A Nanobody Interface on a Tetratricopeptide Repeat Protein

The surface covered by the binder is mostly helical and belongs to a tetratricopeptide repeat protein from Acinetobacter, possibly one domain of a longer chain. It mixes aromatic side chains and asparagines with charges of both signs. The binder is a nanobody of 126 residues.

Target sequence: MNLEEANNFFKQALEAKQNNQIDKAIELLSQIKKSSDDLKKVYARAQFNLGFLLKKQNRLVEAEEAYKNVLREDRAETYASAQLNLGNILDDLKRFEEAEEAYKKVLREDSADSYASAQLNLGNILDDLKRFEEAVILAKVMDTLSL

Starting nanobody: QVQLVESGGGLVQAGDSLRLSCAASGRHSQPIIVAWFRQAPGKEREFVAAIIQLRGITYYADSVRGRFTISKDNAKNTVNLRMNSLKSEDTAIYYCAAITFPLEDSPKSESSYIYWGQGTQVTVSS

Folding the sequences together gives this model.
Amino acid sequence: MNLEEANNFFKQALEAKQNNQIDKAIELLSQIKKSSDDLKKVYARAQFNLGFLLKKQNRLVEAEEAYKNVLREDRAETYASAQLNLGNILDDLKRFEEAEEAYKKVLREDSADSYASAQLNLGNILDDLKRFEEAVILAKVMDTLSL
Amino acid sequence: QVQLVESGGGLVQAGDSLRLSCAASGRHSQPIIVAWFRQAPGKEREFVAAIIQLRGITYYADSVRGRFTISKDNAKNTVNLRMNSLKSEDTAIYYCAAITFPLEDSPKSESSYIYWGQGTQVTVSS
């Protein structure tokens, strides 16, 4: 697949998305691969939109994989949105440490909007991690006292 | 998870004003984009207005431009739709929709939104 073909598939996928043909959009986006350097940007956009559509269908494990395929060096603004959404999925799955790492990867210079949201959500994660760590410590103390 | 709850619907006369409110709750309760859609009897759901909350950028359907105003109420943490000069053609169920991350797509497309409220009925009698 060359750049022209990839751009055509991406354009058709966005048209399918706008027409609520979600399965068709997913199939088209999945065809776009990062087989050369000139495909990096369209691949990043394709993987982000794939993650969005998979999340819309509640296919969270597949959405997580798609978002992880978006790299900052490929497209910084898309990376910020992908890490924010990855953090949100991980938080919904109660994978708080991984959610924290994803939110921390969002930089203000990548996207001010994504950064603001990531910082607010990071605050919630840190509170949950603190409560989780306290519960683990208490369980260890209780177990030690039983012995 | 974001839950959206609309309020402010009702029965009014042509020429009246109404104010709809959309309240977000849940863990990711600070949506980046909030929109209003409406569905009239026997018609497809259509875009009404949207706001990009942090930038204050607004979008309107041509049919409501100049009559409706979408705004953020920071004190109540709601997104409001002020509807002035209501017409019988504005009769519909009004839905709040939201997304918690930036879009590459148009904010006017309903396929761009993940979170939806249950809707509030607005009836404008002539």
């Amino acid at each position: 697949m060359n750049l022209e073909e990839a751009n055509n598939f991406f354009k058709q996928a966005l048209e399918a998305k706008q027409n609520n043909q979600i399965d068709k959009a997913i199939e088209l986006l999945s065809q776009i691969k990062k087989s050369s350097d000139d495909l990096k940007k369209v691949y990043a956009r394709a993987q982000f939109n794939l993650g969005f559509l998979l999340k819309k269908q509640n296919r969270l494990v597949e959405a997580e994989e798609a978002y992880k395929n978006v790299l900052r060096e490929d497209r910084a603004e898309t990376y910020a949105s992908a890490q924010l959404n990855l953090g949100n999925i991980l938080d919904d799955l109660k994978r708080f440490e991984e959610a924290e790492e994803a939110y921390k990867k969002v930089l203000r210079e990548d996207s001010a909007d994504s950064y603001a949201s990531a910082q607010l959500n990071l605050g919630n994660i840190l509170d949950d991690l603190k409560r989780f760590e306290e519960a683990v410590i208490l369980a260890k103390v209780m177990d030690t006292l039983s012995l | 998870q974001v839950q959206l709850v609309e309020s402010g619907g009702g029965l009014v006369q042509a020429g009246d004003s109404l104010r709809l409110s959309c309240a977000a709750s849940g863990r990711h309760s600070q949506p980046i984009i909030v929109a209003w859609f409406r569905q009239a009897p026997g018609k497809e759901r259509e875009f009404v207005a949207a706001i990009i909350q942090l930038r204050g950028i607004t979008y309107y359907a041509d049919s409501v431009r100049g009559r409706f105003t979408i705004s953020k109420d920071n004190a109540k943490n709601t997104v409001n739709l002020r509807m002035n000069s209501l017409k019988s053609e504005d009769t519909a169920i009004y839905y709040c929709a939201a997304i918690t991350f930036p879009l590459e797509d148009s904010p006017k497309s309903e396929s761009s939104y993940i979170y939806w409220g249950q809707g509030t009925q607005v009836t404008v009698s002539s």

Numbering runs sequentially along each chain and follows no antibody scheme. All structures are computed rather than measured, and every effect described rests on a model's assessment of the predicted interface.

At the start, the binder's CDR1 lies against the target's Asp91 and Leu120, while Arg55 of CDR2 pairs with the target's Asp113. In CDR3, Phe101 rests on the target's Phe48, Phe52 and Asn85, and Glu104 pairs with its Arg45 and Arg75. Each variant is compared with the working design, the best found up to that point.

The variant F101G/S111T/S112R is about as likely to bind as the start, by the model. Gly101 gives up most of the packing on the target's Phe48, Phe52 and Asn85, and Arg112 brings a positive charge near its Lys17. Thr111 adds contact with the target's Asn20, and CDR1 gains hydrogen bonds, which may offset these changes. The start remains the working design.

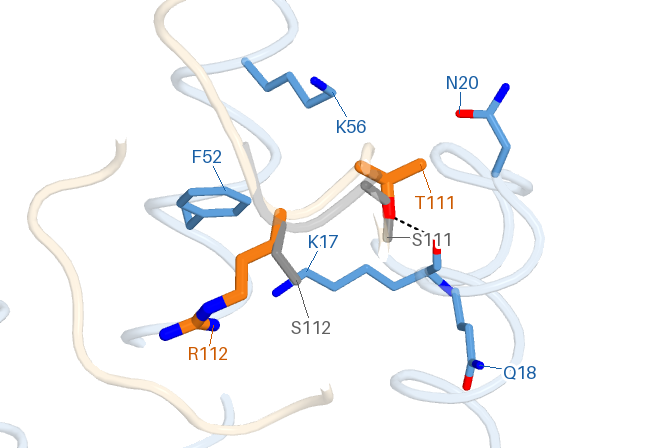
S111T and S112R near the target's Lys17, Asn20 and Phe52, with old side chains in gray, new ones in orange and target residues in blue. These views use one predicted model apiece and draw its polar contacts as dashes; the discussion ignores those that don't recur across predictions.

S112D makes binding more likely, by the model, and is carried forward. In CDR3, Ser112 only grazes the target's Phe52, whereas aspartate forms a salt bridge with its Lys17. The binder's Asp105 loses its own bridge to that lysine, so the gain may reflect a better-placed charge, along with added packing of Glu104 on the target's Arg45.

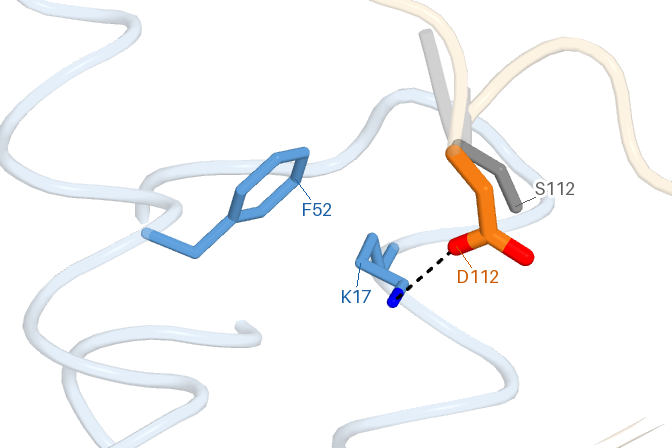
S112D beside the target's Lys17 and Phe52.

With H28Y/E104Q, predicted binding becomes far less likely. Tyr28 keeps a hydrogen bond to the target's Asp91 and adds others to its Asn88 and Tyr103, but neutral Gln104 loses the salt bridges to its Arg45 and Arg75. The missing charge is the more obvious suspect, although the swaps are not separated.

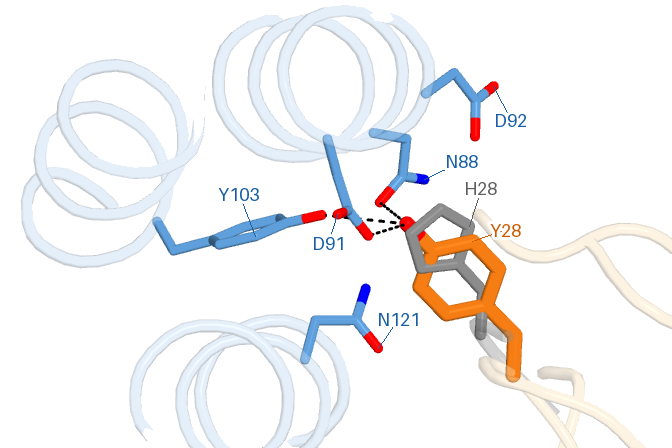
H28Y among the target's Asn88, Asp91, Tyr103 and Asn121.

The model finds Q30R/L54I/E104D less likely to bind. The shorter Asp104 keeps both salt bridges and hydrogen-bonds to the target's Asn49, but no longer packs on its Arg45. Arg30 loosens the contact with the target's Leu120, while Ile54 touches more of the surface than leucine does. Either loss of packing could contribute.

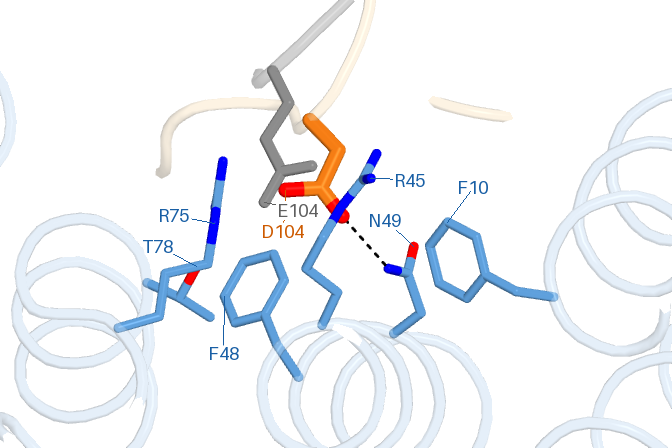
E104D near the target's Arg45, Asn49 and Arg75.

R27N/I32Y/S111I is far less likely to bind, and the model gives it no reliable placement on the target. In the working design, Arg27 pairs with the target's Asp91 and Asp128, Ile32 rests on its Asp113 and Ser117, and Ser111 on its Lys17. The swaps remove a charge and add bulk at two contacts, but their effects cannot be told apart.

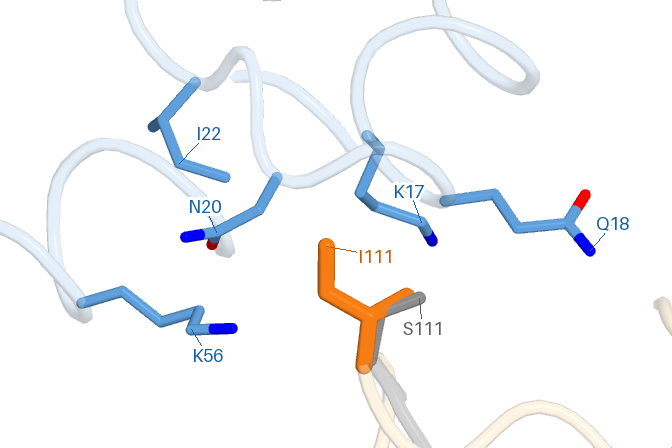
S111I, with the variant laid onto the earlier design's pose, near the target's Lys17, Asn20 and Lys56.

S29F alone also leaves the design far less likely to bind, by the model, with its docking uncertain. Ser29 has no stable contact with the target at this stage, so lost contacts do not explain the result. A bulky ring may disturb the shape of CDR1.

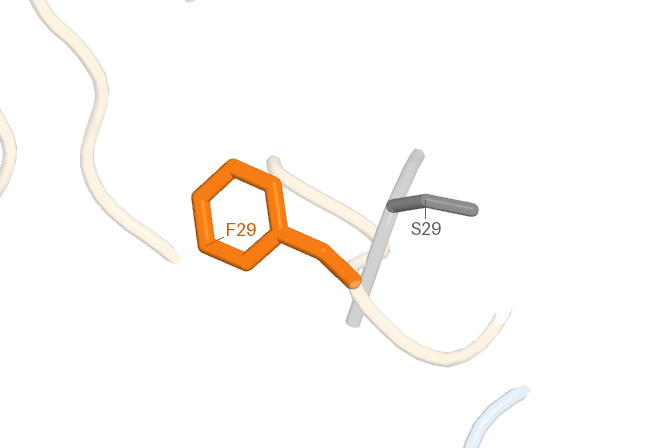
S29F, with no target residue close enough to be drawn.

For H28V/F101W/S111N, the computed likelihood of binding falls sharply. Val28 cannot keep the histidine's hydrogen bond to the target's Asp91 and only brushes its Asn88 and Asn121. Trp101 covers the same residues as phenylalanine, and Asn111 bonds to the target's backbone at Lys17 and Gln18. The clearest loss is at position 28, though that does not establish the cause.

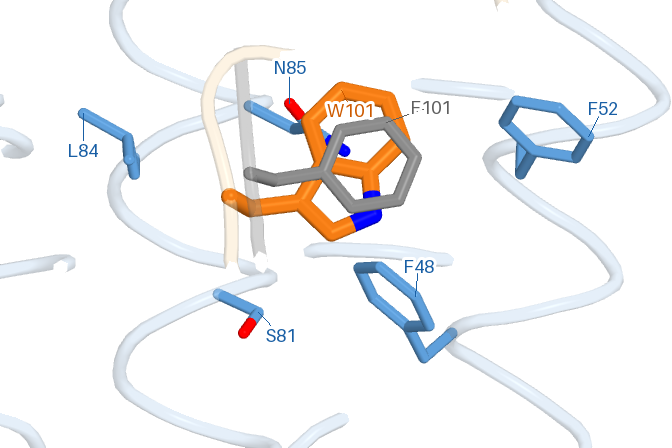
F101W against the target's Phe48, Phe52 and Asn85.

S111T by itself leaves the predicted chance of binding essentially unchanged and is not retained. Threonine preserves the serine's contacts with the target's Lys17 and Lys56, adding packing on its Asn20 and a hydrogen bond to the Lys17 backbone. The extra methyl group evidently fits without much benefit.

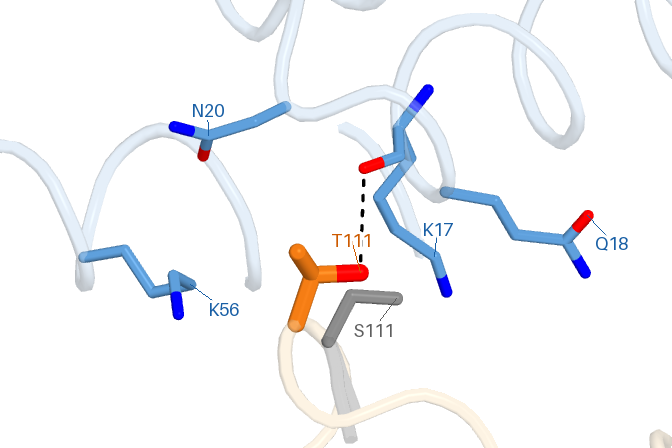
S111T beside the target's Lys17, Asn20 and Lys56.

P102A/S111T/I114F is more likely to bind, by the model, and becomes the working design. Ala102 packs on the target's Ser81 and forms a backbone hydrogen bond with its Asn85, where proline, which lacks a backbone NH, made only glancing contacts. Phe114 extends the isoleucine's contact with the target's Phe52 to Lys55 and Lys56, whose aliphatic stems can support a ring. Thr111 again reaches the target's Asn20. Since S111T was neutral alone, the other swaps probably supply the gain, in unknown shares.

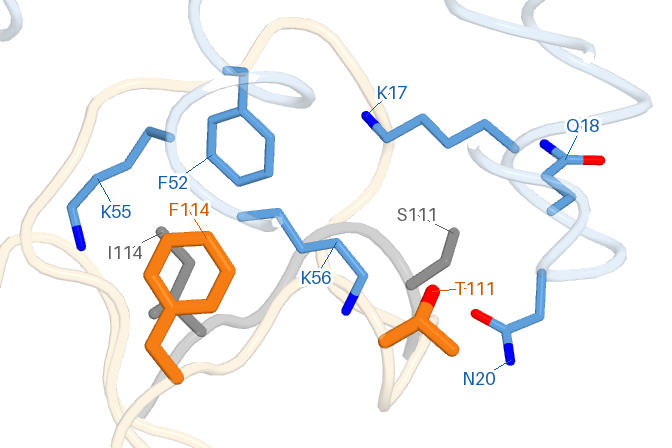
S111T and I114F near the target's Asn20, Phe52, Lys55 and Lys56.

F101Y/S109D lowers the modelled likelihood of binding. Phe101 now sits among the target's Phe52, Lys55, Asn85, Asn88 and Ile89, and tyrosine keeps these contacts while hydrogen-bonding to its Asp92. Asp109 forms a salt bridge with the target's Lys17 where serine had no lasting contact, and Thr111 leaves its Asn20. The added polar contacts bring no net benefit.

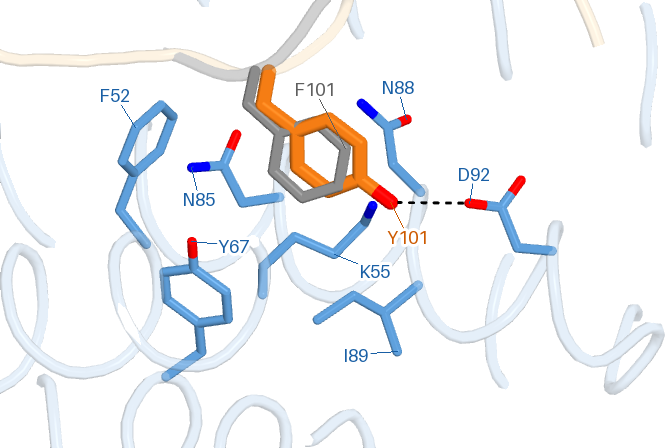
F101Y among the target's Phe52, Lys55, Ile89 and Asp92.

On its own, F101Y is likewise less likely to bind, by the model, so the tyrosine could account for the preceding result. The packing and the bond to the target's Asp92 recur, and the contacts offer no clear explanation. Perhaps the hydroxyl costs more to desolvate than its hydrogen bond returns.

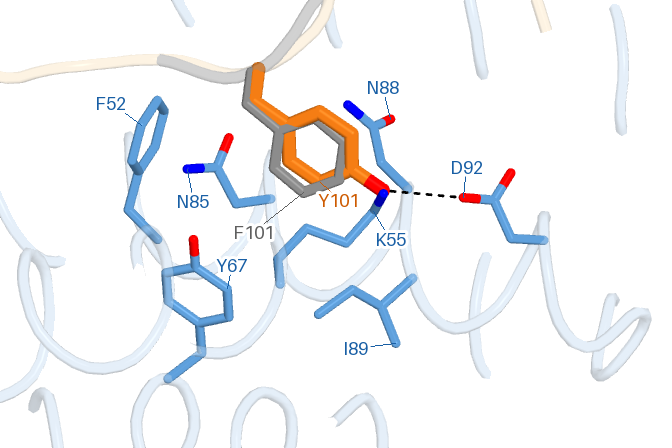
F101Y as a single swap, near the target's Phe52, Asn88 and Asp92.

R55A/F101V/D112S comes out less likely to bind in the prediction. Ala55 and Ser112 abandon salt bridges to the target's Asp113 and Lys17, respectively, and the small Val101 reaches only its Phe52 and Asn85. Reversing the favorable S112D swap plausibly contributes, as may the reduced packing.

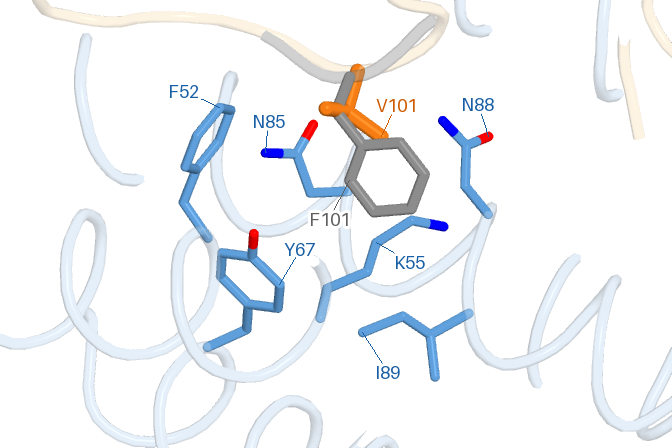
F101V near the target's Phe52, Lys55, Asn85 and Ile89.

The model rates L54G/R55N about as likely to bind as the working design, which stays in place. Gly54 loses the leucine's packing on the target's Ala116, and Asn55 replaces the salt bridge to its Asp113 with a hydrogen bond. CDR1 also rearranges its contacts. These two CDR2 side chains appear dispensable.

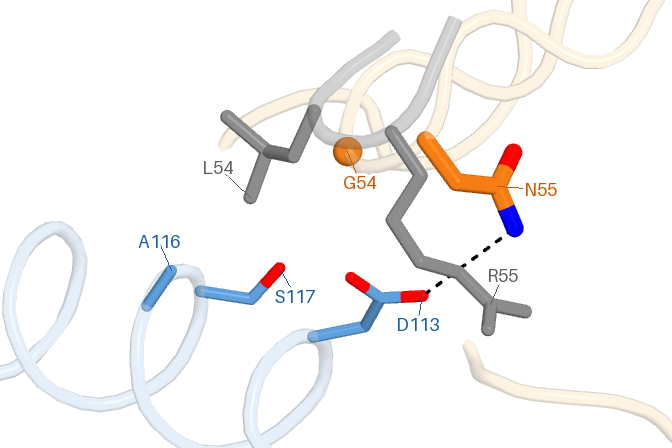
L54G and R55N near the target's Asp113, Ala116 and Ser117.

With F114W, the design is less likely to bind, by the model. Tryptophan lies on the target's Phe52, Lys55 and Lys56 just as phenylalanine does, so the contacts leave the decline unexplained. The larger ring may fit this patch less comfortably.

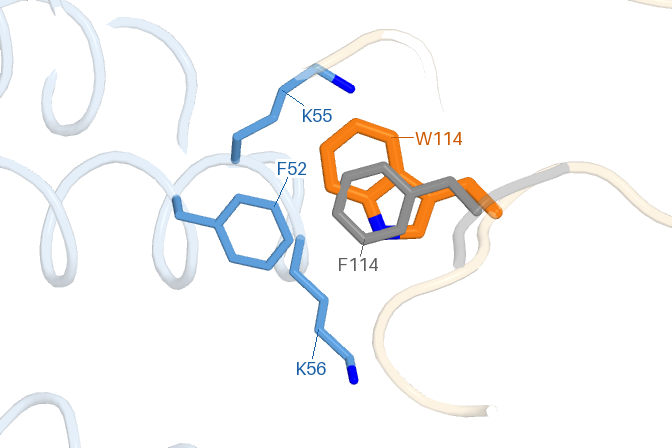
F114W against the target's Phe52, Lys55 and Lys56.

R55S/I99V raises the predicted likelihood of binding, and both swaps are kept. Ser55 gives up the salt bridge to the target's Asp113, again suggesting that it is unnecessary. Val99 packs on the target's Phe52, which Ile99 had ceased to touch consistently, while Phe101 gains contact with its Tyr67 and Glu104 with its Phe48. CDR3 may be settling more closely, though neither swap is tested alone.

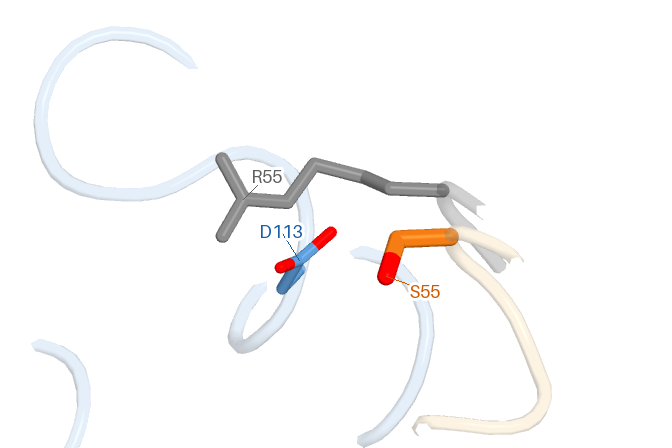
R55S beside the target's Asp113.

Binding is less likely for F101S/E110D, by the model. Of the broad patch under Phe101, serine retains only the target's Phe52, and Asp110 loses the glutamate's faint contact with its Lys56. The missing ring is the likelier cause, although glycine was tolerated here in an earlier combination, before Phe101 had made its wider contacts.

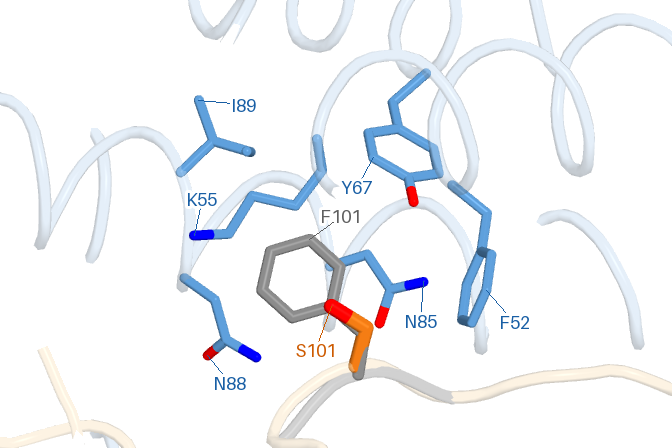
F101S near the target's Phe52, Tyr67, Asn88 and Ile89.

S29V/V99Q/F101I is far less likely to bind in the model. Val29 packs on the target's Asn88 and Asp91 but loses the hydrogen bond that serine now makes to Asn88, and polar Gln99 scarcely meets its Phe52. Ile101 shifts toward the target's Phe48 and Leu84, and Ala102 loses its hold on Ser81 and Asn85. Any of these losses may contribute.

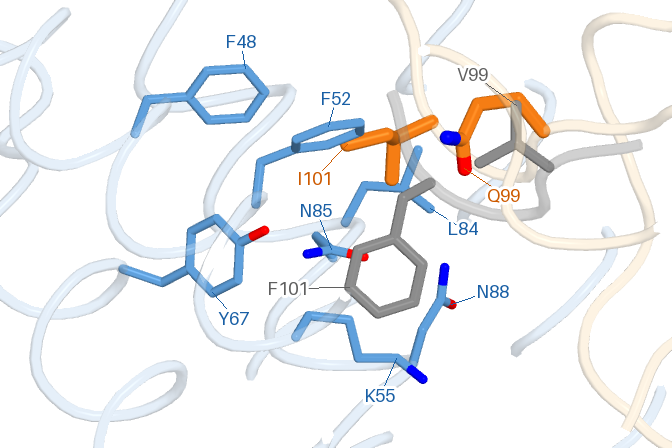
F101I and V99Q near the target's Phe48, Phe52, Leu84 and Asn85.

The best design overall carries R55S/I99V/P102A/S111T/S112D/I114F. By the model, it is far more likely to bind than the start, and its interface is predicted with confidence.

Final nanobody: QVQLVESGGGLVQAGDSLRLSCAASGRHSQPIIVAWFRQAPGKEREFVAAIIQLSGITYYADSVRGRFTISKDNAKNTVNLRMNSLKSEDTAIYYCAAVTFALEDSPKSETDYFYWGQGTQVTVSS

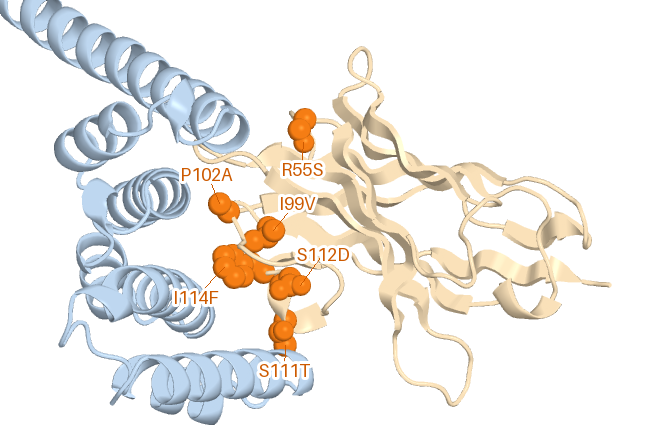
The final complex, with the target in pale blue, the binder in pale orange and side chains that differ from the start as orange spheres.

The predictions favor a binder whose CDR3 surrounds the target's Phe52 with hydrophobic side chains: Val99, Leu103, and phenylalanines at 101 and 114. Alanine at 102 suits the backbone contact with the target's Asn85. Acidic residues flank this core, with Asp112 meeting the target's Lys17 and Glu104 its Arg45 and Arg75. In CDR1, the favored design keeps His28 for hydrogen bonds to the target's Asp91 and Asp128, and a small, polar Ser29 beside its Asn88. The binder needs no positive charge at 55, and either serine or threonine serves at 111. The predictions argue directly against Phe29, Tyr101 and Trp114 and, less certainly because the swaps came in groups, against replacing His28 or Glu104 or shrinking Phe101 in the final arrangement.